Designing an antibody against ferrous iron transport protein A

The target is bacterial ferrous iron transport protein A: MNLDTLPIRASARITSIDWTAIPETEGHRLRSLGFDAGVKVQALHKGILFWRDPIAVRIGRMTVALRRKVAIAINCEQDT

The starting antibody Fv, numbered sequentially along each chain, is: VH: QVQLQESGAELVRPGASVKLSCKASGYTSTSSNMNWVKQRPGQGLEWIGNIYPSTLITNYNQKFKDKATLTVDKSSNTAYIQLSSPTSEDSAVYYCTRIDDSGEYWGQGTTLTVSA VL: DIQLTQSPALMSASPGEKVTMTCSASSSDGVAYWYQQKPRSSPKPWIYLTSNLDSGVPARFSGSGSGTSYSLTISSMEAEDAATYYCQQNDDNTWTFGGGTKLELK

Predicted complex (target, then binder):
């Protein structure tokens, strides 16, 4: 699964990130924010207006908004 | 567009297991989160737990771990809560709630009364 | 596990008054969700991600906060705003509700 398919308010661990599917500038920002394999994330909310774009994600002590296209590139496994 | 229909009010004797239902209708998403919330008369909200229908993963409030069992029937879009060994402390309104891409929805609540 | 303490437990306000209620969390780095509940009704989603109004919520409502301190504000009290308000946070995969603030019309 990926961050786009992770259920709202679920926690997960990142398994891999397809950096080639993410624009270079945005990828540098995500790396500086700590996005990497093994990192814990939580989907907080989707569709701030009416759709699933953007997605609000908690990473560490931060809340980050991701576009759907970026969220699809971040593979994860839902915590049990 | 999503509607949650909870089962009708229940009157049960102490110790008689009870199963409450919550049927979702309308738009269906691949990523949903079905929760149950308890509210005793004149009291606040207590989260019991949730189930993710897509993965069948459940999470419980530690207080309810040995009281409540959450299940789902995907074919009927129905979530269930089973309460073991009911006591007067279990007399409450039980809400189901669904969170998906289209929003957050709450059922009308099911009143459970546990008699002497 | 986090604990959410809402204060005051009970308050009243006259029409037109500014209302502020608070929600204190035992740990930082969260966001808050707020619910409105009227008697004999289910809770309604009211504010999400600390500061965003849910659909149909009047613009006189606002939410704010960060770290361990969150608040819900009504800029000008109206009779229909009398209700109990609950804050909520996620603790990993679990939910925690505050004890609620009952707001009465004076």
């Amino acid at each position: 699964m990926n961050l786009d398919t992770l259920p709202i308010r679920a926690s997960a661990r990142i398994t891999s990130i397809d950096w080639t599917a993410i624009p270079e500038t945005e990828g540098h920002r995500l790396r500086s924010l700590g996005f990497d394999a093994g990192v814990k994330v939580q989907a907080l909310h989707k569709g701030i207006l009416f759709w699933r774009d953007p997605i609000a994600v908690r990473i560490g002590r931060m809340t980050v908004a991701l576009r759907r296209k970026v969220a699809i590139a971040i593979n994860c496994e839902q915590d049990t | 567009q999503v509607q949650l229909q909870e089962s009708g009010a229940e009157l049960v004797r102490p110790g008689a297991s009870v199963k409450l239902s919550c049927k979702a209708s309308g738009y269906t998403s691949t990523s949903s989160n079905m929760n149950w919330v308890k509210q005793r008369p004149g009291q606040g909200l207590e989260w019991i737990g949730n189930i993710y229908p897509s993965t069948l993963i459940t999470n419980y409030n530690q207080k309810f771990k040995d009281k409540a069992t959450l299940t789902v029937d995907k074919s009927s879009n129905t979530a269930y809560i089973q309460l073991s060994s009911p006591t007067s402390e279990d007399s409450a309104v039980y809400y189901c709630t669904r969170i998906d891409d289209s929003g957050e929805y709450w059922g009308q609540g099911t009143t459970l009364t546990v008699s002497a | 596990d986090i604990q959410l303490t809402q204060s005051p437990a009970l308050m009243s306000a006259s029409p037109g008054e500014k209302v502020t209620m608070t929600c204190s969390a035992s740990s930082s780095d969260g966001v808050a969700y707020w619910y409105q509940q009227k008697p004999r009704s289910s809770p309604k989603p009211w504010i999400y991600l600390t500061s965003n109004l849910d659909s149909g919520v009047p613009a006189r409502f606002s939410g704010s906060g960060s770290g361990t301190s969150y608040s819900l504000t009504i800029s000008s009290m109206e009779a229909e705003d009398a209700a109990t308000y609950y804050c909520q946070q996620n603790d990993d995969n679990t939910w925690t509700f505050g004890g609620g603030t009952k707001l009465e019309l004076k």

All structures and binding effects described here are computed predictions rather than measurements.

The first round puts tryptophan in place of light Leu49, a CDR-L2 residue that rests against the target's Leu44, His45 and Ala56. The variant is predicted to bind more weakly than the starting design, which remains the parent sequence. No reliable pose emerges, but the indole may be too bulky for this patch of strands.

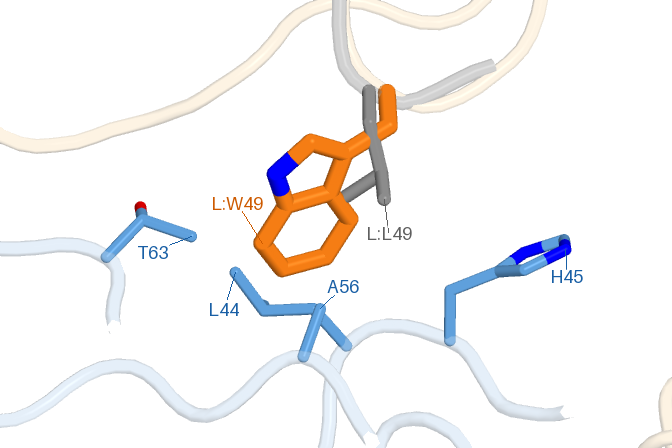
Tryptophan in place of light Leu49, overlaid on the parent's pose near target Leu44, His45 and Ala56, with the old side chain gray, the new one orange and the target blue. Each close-up shows one of several predicted models, with close polar atoms joined by dashes; only those that persist from model to model count as bonds in the text.

Round two combines proline in place of light Leu49 with tyrosine in place of light Asn90, which lies against target Arg9 from CDR-L3. Predicted binding is far weaker, and the pair is dropped. The pose is again uncertain. Proline could distort its loop or tyrosine could crowd its neighbors, and we cannot separate the two.

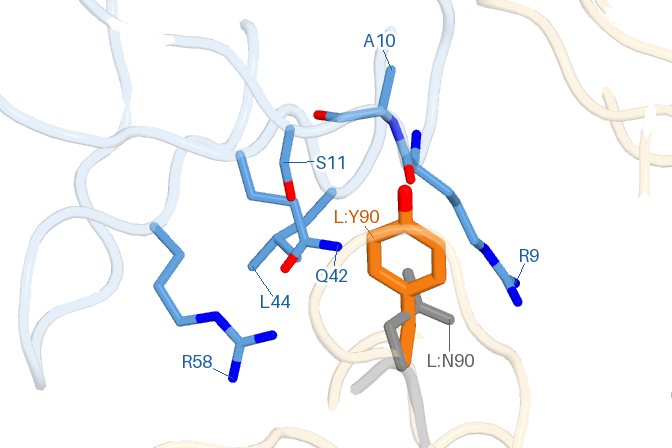
Tyrosine in place of light Asn90, overlaid on the parent's pose near target Arg9, Gln42 and Leu44.

Next comes glycine in place of heavy Ser32, which only grazes target Pro7 from CDR-H1. Predicted binding is essentially unchanged, so serine stays. Glycine makes no lasting contact, suggesting that the hydroxyl contributes little.

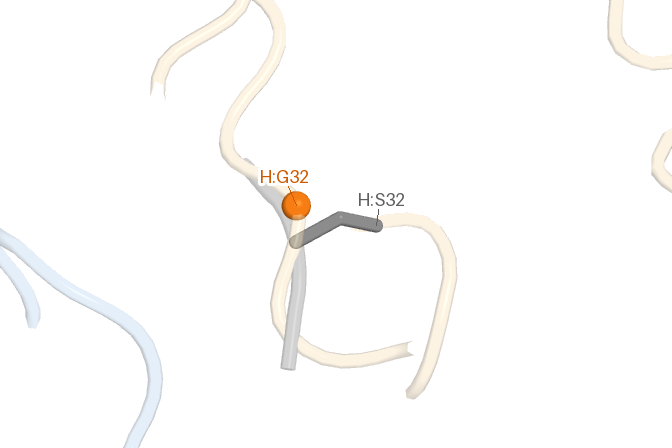
Glycine in place of heavy Ser32, with no target residue close enough to show.

Round four tries tryptophan in place of the same heavy Ser32. This variant is predicted to bind about as tightly as the parent sequence and is set aside. The ring finds no steady partner, and heavy Asp101 stops packing against target Arg52. A position indifferent to both glycine and tryptophan probably lies outside the working interface.

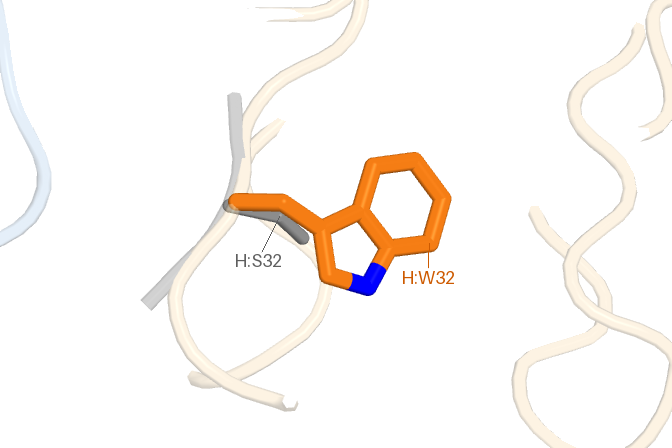
Tryptophan in place of heavy Ser32, with no target residue in range.

Round five pairs asparagine in place of heavy Ser31, which leans on target Pro7, with alanine in place of heavy Ser32 beside it. The design is predicted to bind more tightly and becomes the parent sequence. Heavy Asn31 keeps the proline contact and hydrogen bonds to the backbone of target Thr5 and Leu6, while heavy Ala32 still only grazes Pro7. The amide's longer reach is a plausible explanation, though neither change is tested alone. The gain comes despite heavy Tyr52 losing its bond to the backbone of target Arg9, and light Asp92 sitting near the like-charged target Asp79.

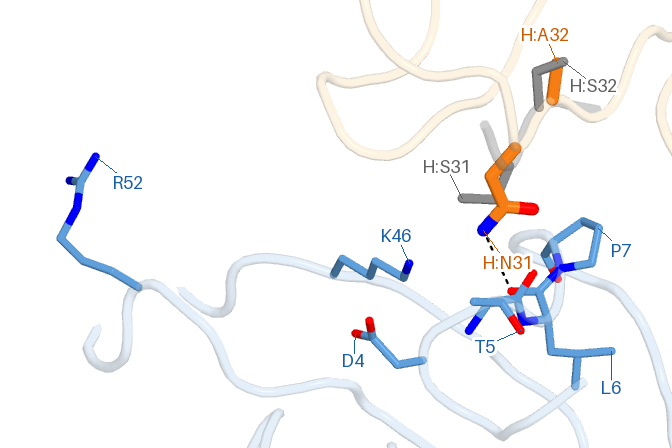
Asparagine and alanine in place of heavy Ser31 and Ser32, near target Thr5, Leu6 and Pro7.

In round six we have arginine in place of heavy Tyr52, whose ring covers target Pro7 and Ala10 from CDR-H2. The prediction hardly moves, and tyrosine is retained. Arginine still lies along Pro7 and hydrogen bonds to target Gln78 and the Thr5 backbone. Other contacts shuffle: light Tyr35 gains a bond to target Arg9 as light Asn90 loses one, and heavy Asn33 lets go of the target's Ile8 backbone. Gains and losses seem to cancel.

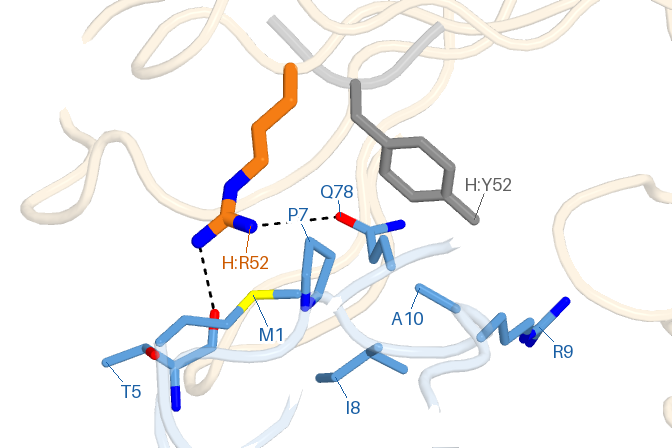
Arginine in place of heavy Tyr52, near target Thr5, Pro7, Ala10 and Gln78.

Round seven introduces tyrosine in place of heavy Asp101 in CDR-H3. The aspartate, initially paired with target Arg52, now packs against target Lys46 and forms a salt bridge with it. The variant is predicted to bind much more weakly and is discarded. With no dependable pose, we can only infer that a bulky neutral ring is a poor substitute for a carboxylate on this basic surface.

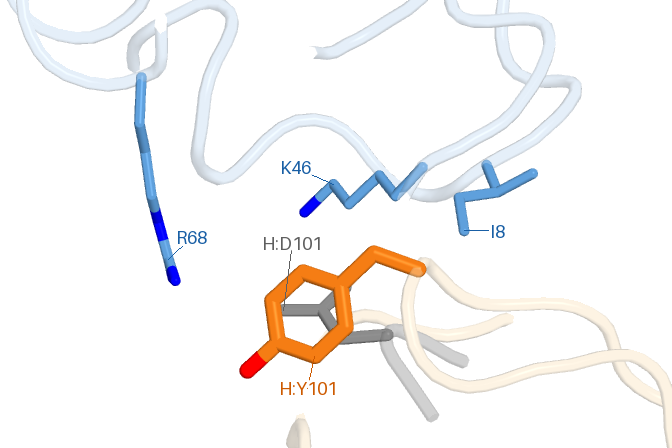
Tyrosine in place of heavy Asp101, overlaid on the parent's pose near target Ile8, Lys46 and Arg68.

Round eight places arginine in place of heavy Thr55, a CDR-H2 residue hydrogen bonded to target Gln78. Tighter binding is predicted, and the change is carried forward. Yet the arginine merely brushes target Met1 and Gln78, and light Asn93 loses a bond to the backbone of target Ser11. The contacts do not explain the gain.

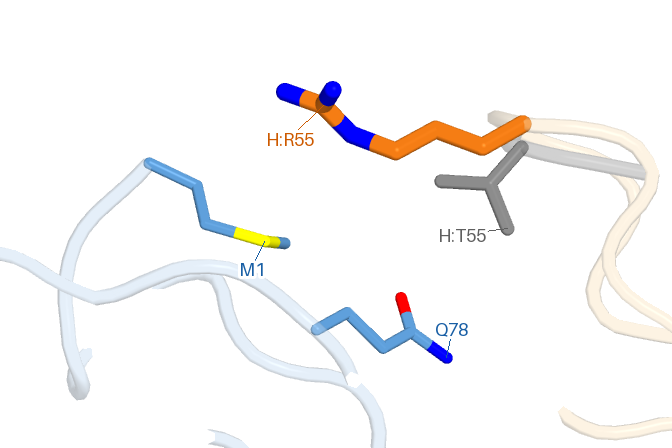
Arginine in place of heavy Thr55, near target Met1 and Gln78.

Round nine brings phenylalanine in place of heavy Ile99, which packs against target Ile8 and Arg9 from CDR-H3, and aspartate in place of light Leu49, currently against target Leu44 and His45. Together they are predicted to bind far more weakly, and neither is kept. Phenylalanine retains the isoleucine's partners, and aspartate stays by Leu44 while hydrogen bonding to His45. Light Asn90 and Asn93 gain hydrogen bonds, but the heavy chain loses its bridge to target Lys46, its bond to the Ile8 backbone and its packing on Thr80. Either a charge beside leucine or a larger ring shifting the heavy chain could be responsible.

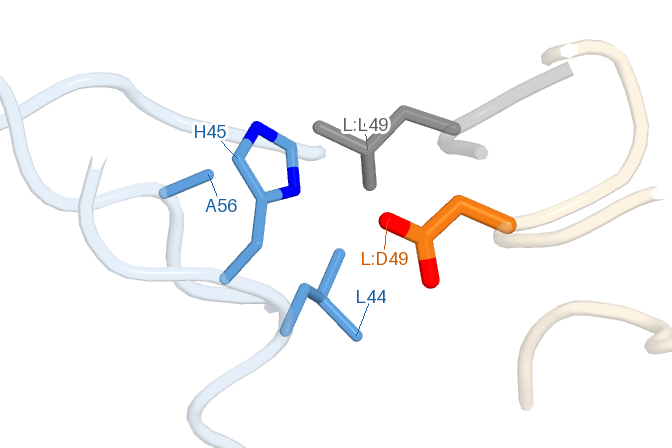
Aspartate in place of light Leu49, near target Leu44, His45 and Ala56.

The tenth round tries histidine in place of light Tyr48, a framework residue lying against target His45. Predicted binding is about the same, so the parent sequence stands. Histidine preserves the packing, and light Asn93 regains its bond to the target's Ser11 backbone. Either ring apparently serves.

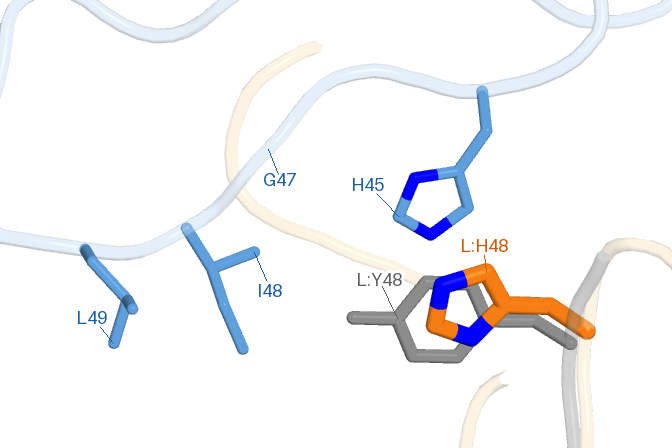
Histidine in place of light Tyr48, near target His45, Gly47 and Ile48.

Round eleven tests tyrosine in place of heavy Arg55, with its glancing contacts to target Met1 and Gln78. The result is predicted to bind much more weakly, and arginine stays. The antibody adopts a different pose, with the tyrosine against target His45 and Ala56, in the patch previously held by the light chain. This position may influence which orientation is preferred, despite touching so little.

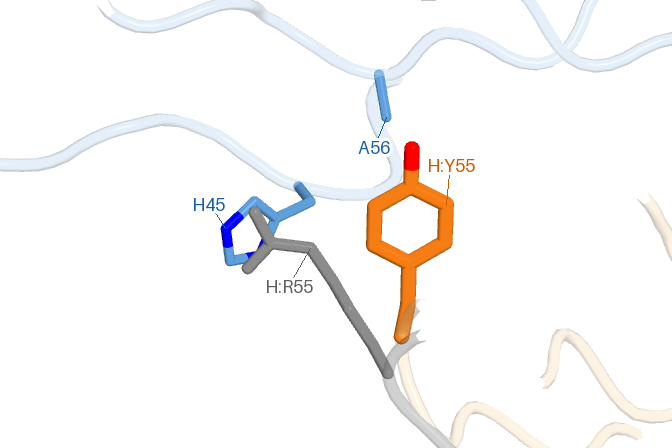
Tyrosine in place of heavy Arg55, near target His45 and Ala56, with the earlier binder overlaid on the variant's pose.

Round twelve puts asparagine in place of light Gly30, which has no stable target contact from CDR-L1. This design is predicted to bind more tightly and takes over as the parent sequence. The new amide hydrogen bonds to target Arg58, probably helping by giving an idle position a polar partner. Heavy Tyr52 also gains a bond to the target's Ala10 backbone, although heavy Glu104 loses its salt bridge to target Arg9.

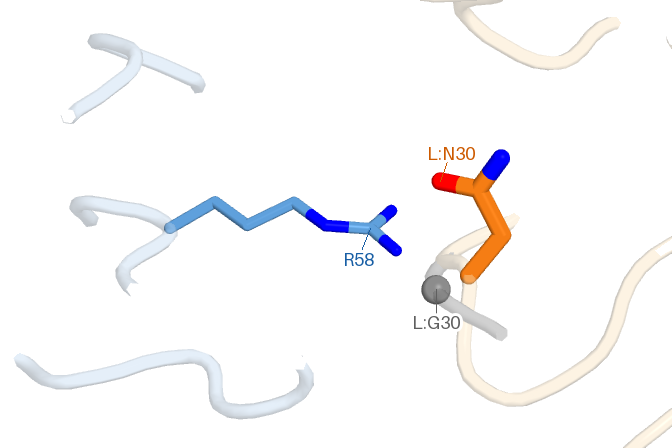
Asparagine in place of light Gly30, near target Arg58.

Round thirteen reworks CDR-L3, with phenylalanine in place of light Asn90, glutamate in place of light Asp92 and glutamate in place of light Trp95. The asparagine hydrogen bonds to target Arg9, and the tryptophan packs against it. The aspartate bridges to target Lys40 and bonds to Ser11 and Gln42, but sits close to the target's acidic Asp79. The combination is predicted to bind more tightly, and all three changes are kept.

Light Phe90 now packs against target Arg9, Gln42 and Leu44, its backbone bonding to Arg58. Light Glu92 keeps the Lys40 bridge and bonds to Ser11 through its backbone, no longer crowding Asp79. Light Glu95 forms a salt bridge with target Arg9, as heavy Glu104 does once more. Light Asp91 picks up a backbone bond to target Gln42, while light Tyr33 leaves Arg9 and light Asn93 leaves Ser11. Broader packing and better charge pairing probably outweigh those losses, but no single change can be credited.

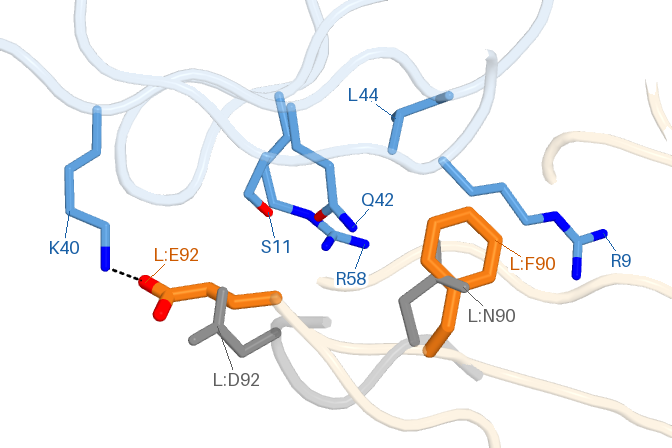
Phenylalanine and glutamate in place of light Asn90 and Asp92, near target Arg9, Ser11, Lys40, Gln42, Leu44 and Arg58.

Round fourteen tries phenylalanine in place of heavy Tyr52, which now both covers target Pro7 and Ala10 and bonds to the backbone of Arg9 and Ala10. There is no appreciable change in predicted binding, and tyrosine remains. The packing survives without the hydrogen bonds, so the hydroxyl appears dispensable.

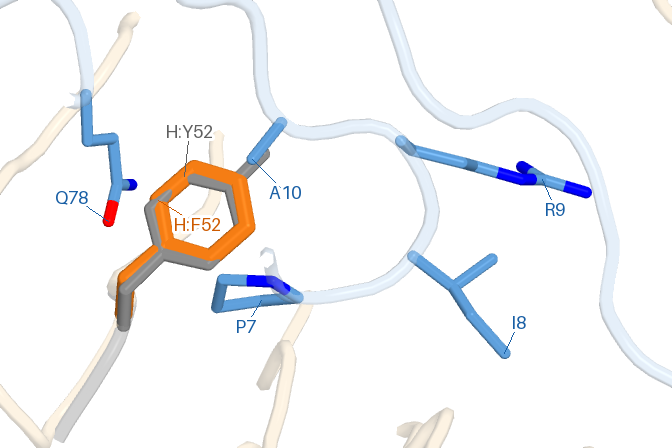
Phenylalanine in place of heavy Tyr52, near target Pro7, Arg9 and Ala10.

Round fifteen combines glutamate in place of heavy Ala32, alanine in place of light Tyr33 and tryptophan in place of light Phe90. The first of these old residues skims target Pro7, the second bonds to the target's Leu44 backbone, and the third lies against target Arg9, Gln42 and Leu44. The variant is predicted to bind far more weakly and is dropped. It has no trustworthy pose. Given the tolerance at heavy position 32, the light-chain changes are likelier causes, though none is isolated.

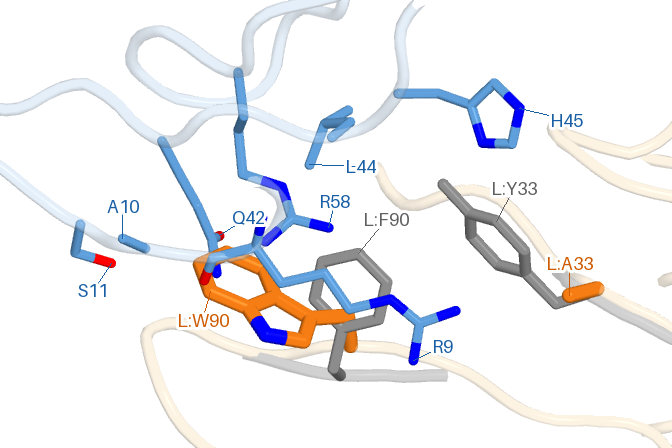
Tryptophan and alanine in place of light Phe90 and Tyr33, overlaid on the parent's pose near target Arg9, Gln42, Leu44 and Arg58.

Round sixteen revisits phenylalanine in place of heavy Tyr52, over target Pro7 and Ala10, adding isoleucine in place of light Val31, which lightly touches target Leu44, Arg58 and Thr63. Predicted binding stays level, and neither change is adopted. Phenylalanine again packs without hydrogen bonding. Isoleucine settles against Leu44, but light Asn30 loses its bond to target Arg58, perhaps offsetting any gain.

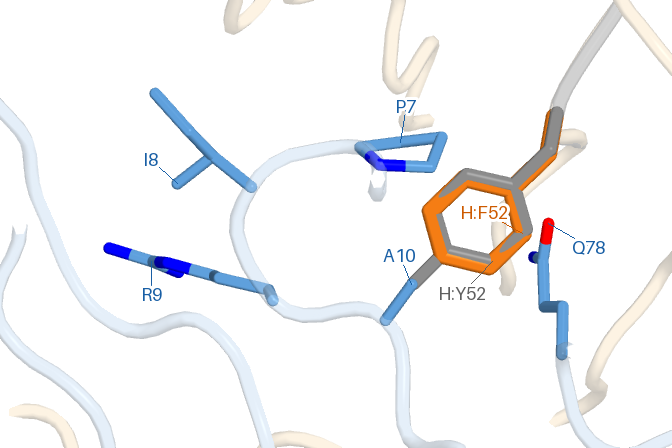
Phenylalanine in place of heavy Tyr52, near target Pro7, Ile8, Arg9 and Ala10.

The best design is therefore the one from round thirteen, carrying heavy Asn31, Ala32 and Arg55 and light Asn30, Phe90, Glu92 and Glu95. It is predicted to bind far more tightly than the starting design, with a confidently modelled interface.

Its sequence is: VH: QVQLQESGAELVRPGASVKLSCKASGYTSTNANMNWVKQRPGQGLEWIGNIYPSRLITNYNQKFKDKATLTVDKSSNTAYIQLSSPTSEDSAVYYCTRIDDSGEYWGQGTTLTVSA VL: DIQLTQSPALMSASPGEKVTMTCSASSSDNVAYWYQQKPRSSPKPWIYLTSNLDSGVPARFSGSGSGTSYSLTISSMEAEDAATYYCQQFDENTETFGGGTKLELK

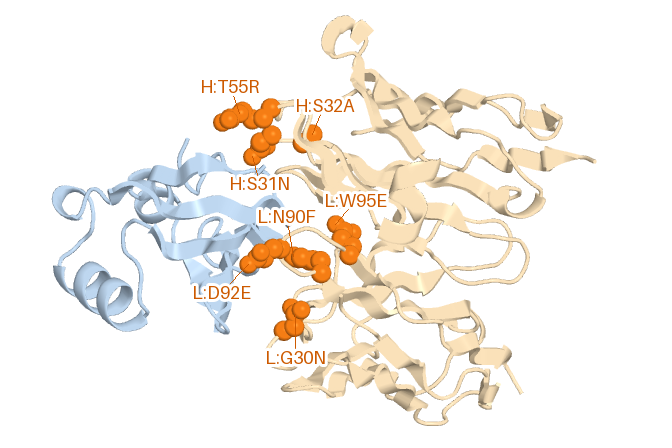
The final complex, with the target pale blue, the binder pale orange and side chains that differ from the start as orange spheres.

The predictions favor a binder built around target Arg9, offering it acids at heavy 104 and light 95, polar partners at light Tyr35 and Gln88, and nonpolar packing from heavy Ile99 and light Phe90. They also favor carboxylates facing the target's lysines, heavy Asp101 for Lys46 and light Glu92 for Lys40, and an amide at light 30 for target Arg58. The target's Leu44, His45 and Ala56 patch suits leucine at light 49, with a ring at light 48 and a backbone bond from light Tyr33. Target Pro7 takes packing from heavy Asn31 and from a ring or long side chain at heavy 52. Arginine is preferred at heavy 55 for unclear reasons, while heavy 32 is permissive.

The predictions argue against tryptophan at light 49 and tyrosine at heavy 55 or 101. Proline or aspartate at light 49, phenylalanine at heavy 99, alanine at light 33 and tyrosine or tryptophan at light 90 also deserve caution, though each is predicted to weaken binding only as part of a combination.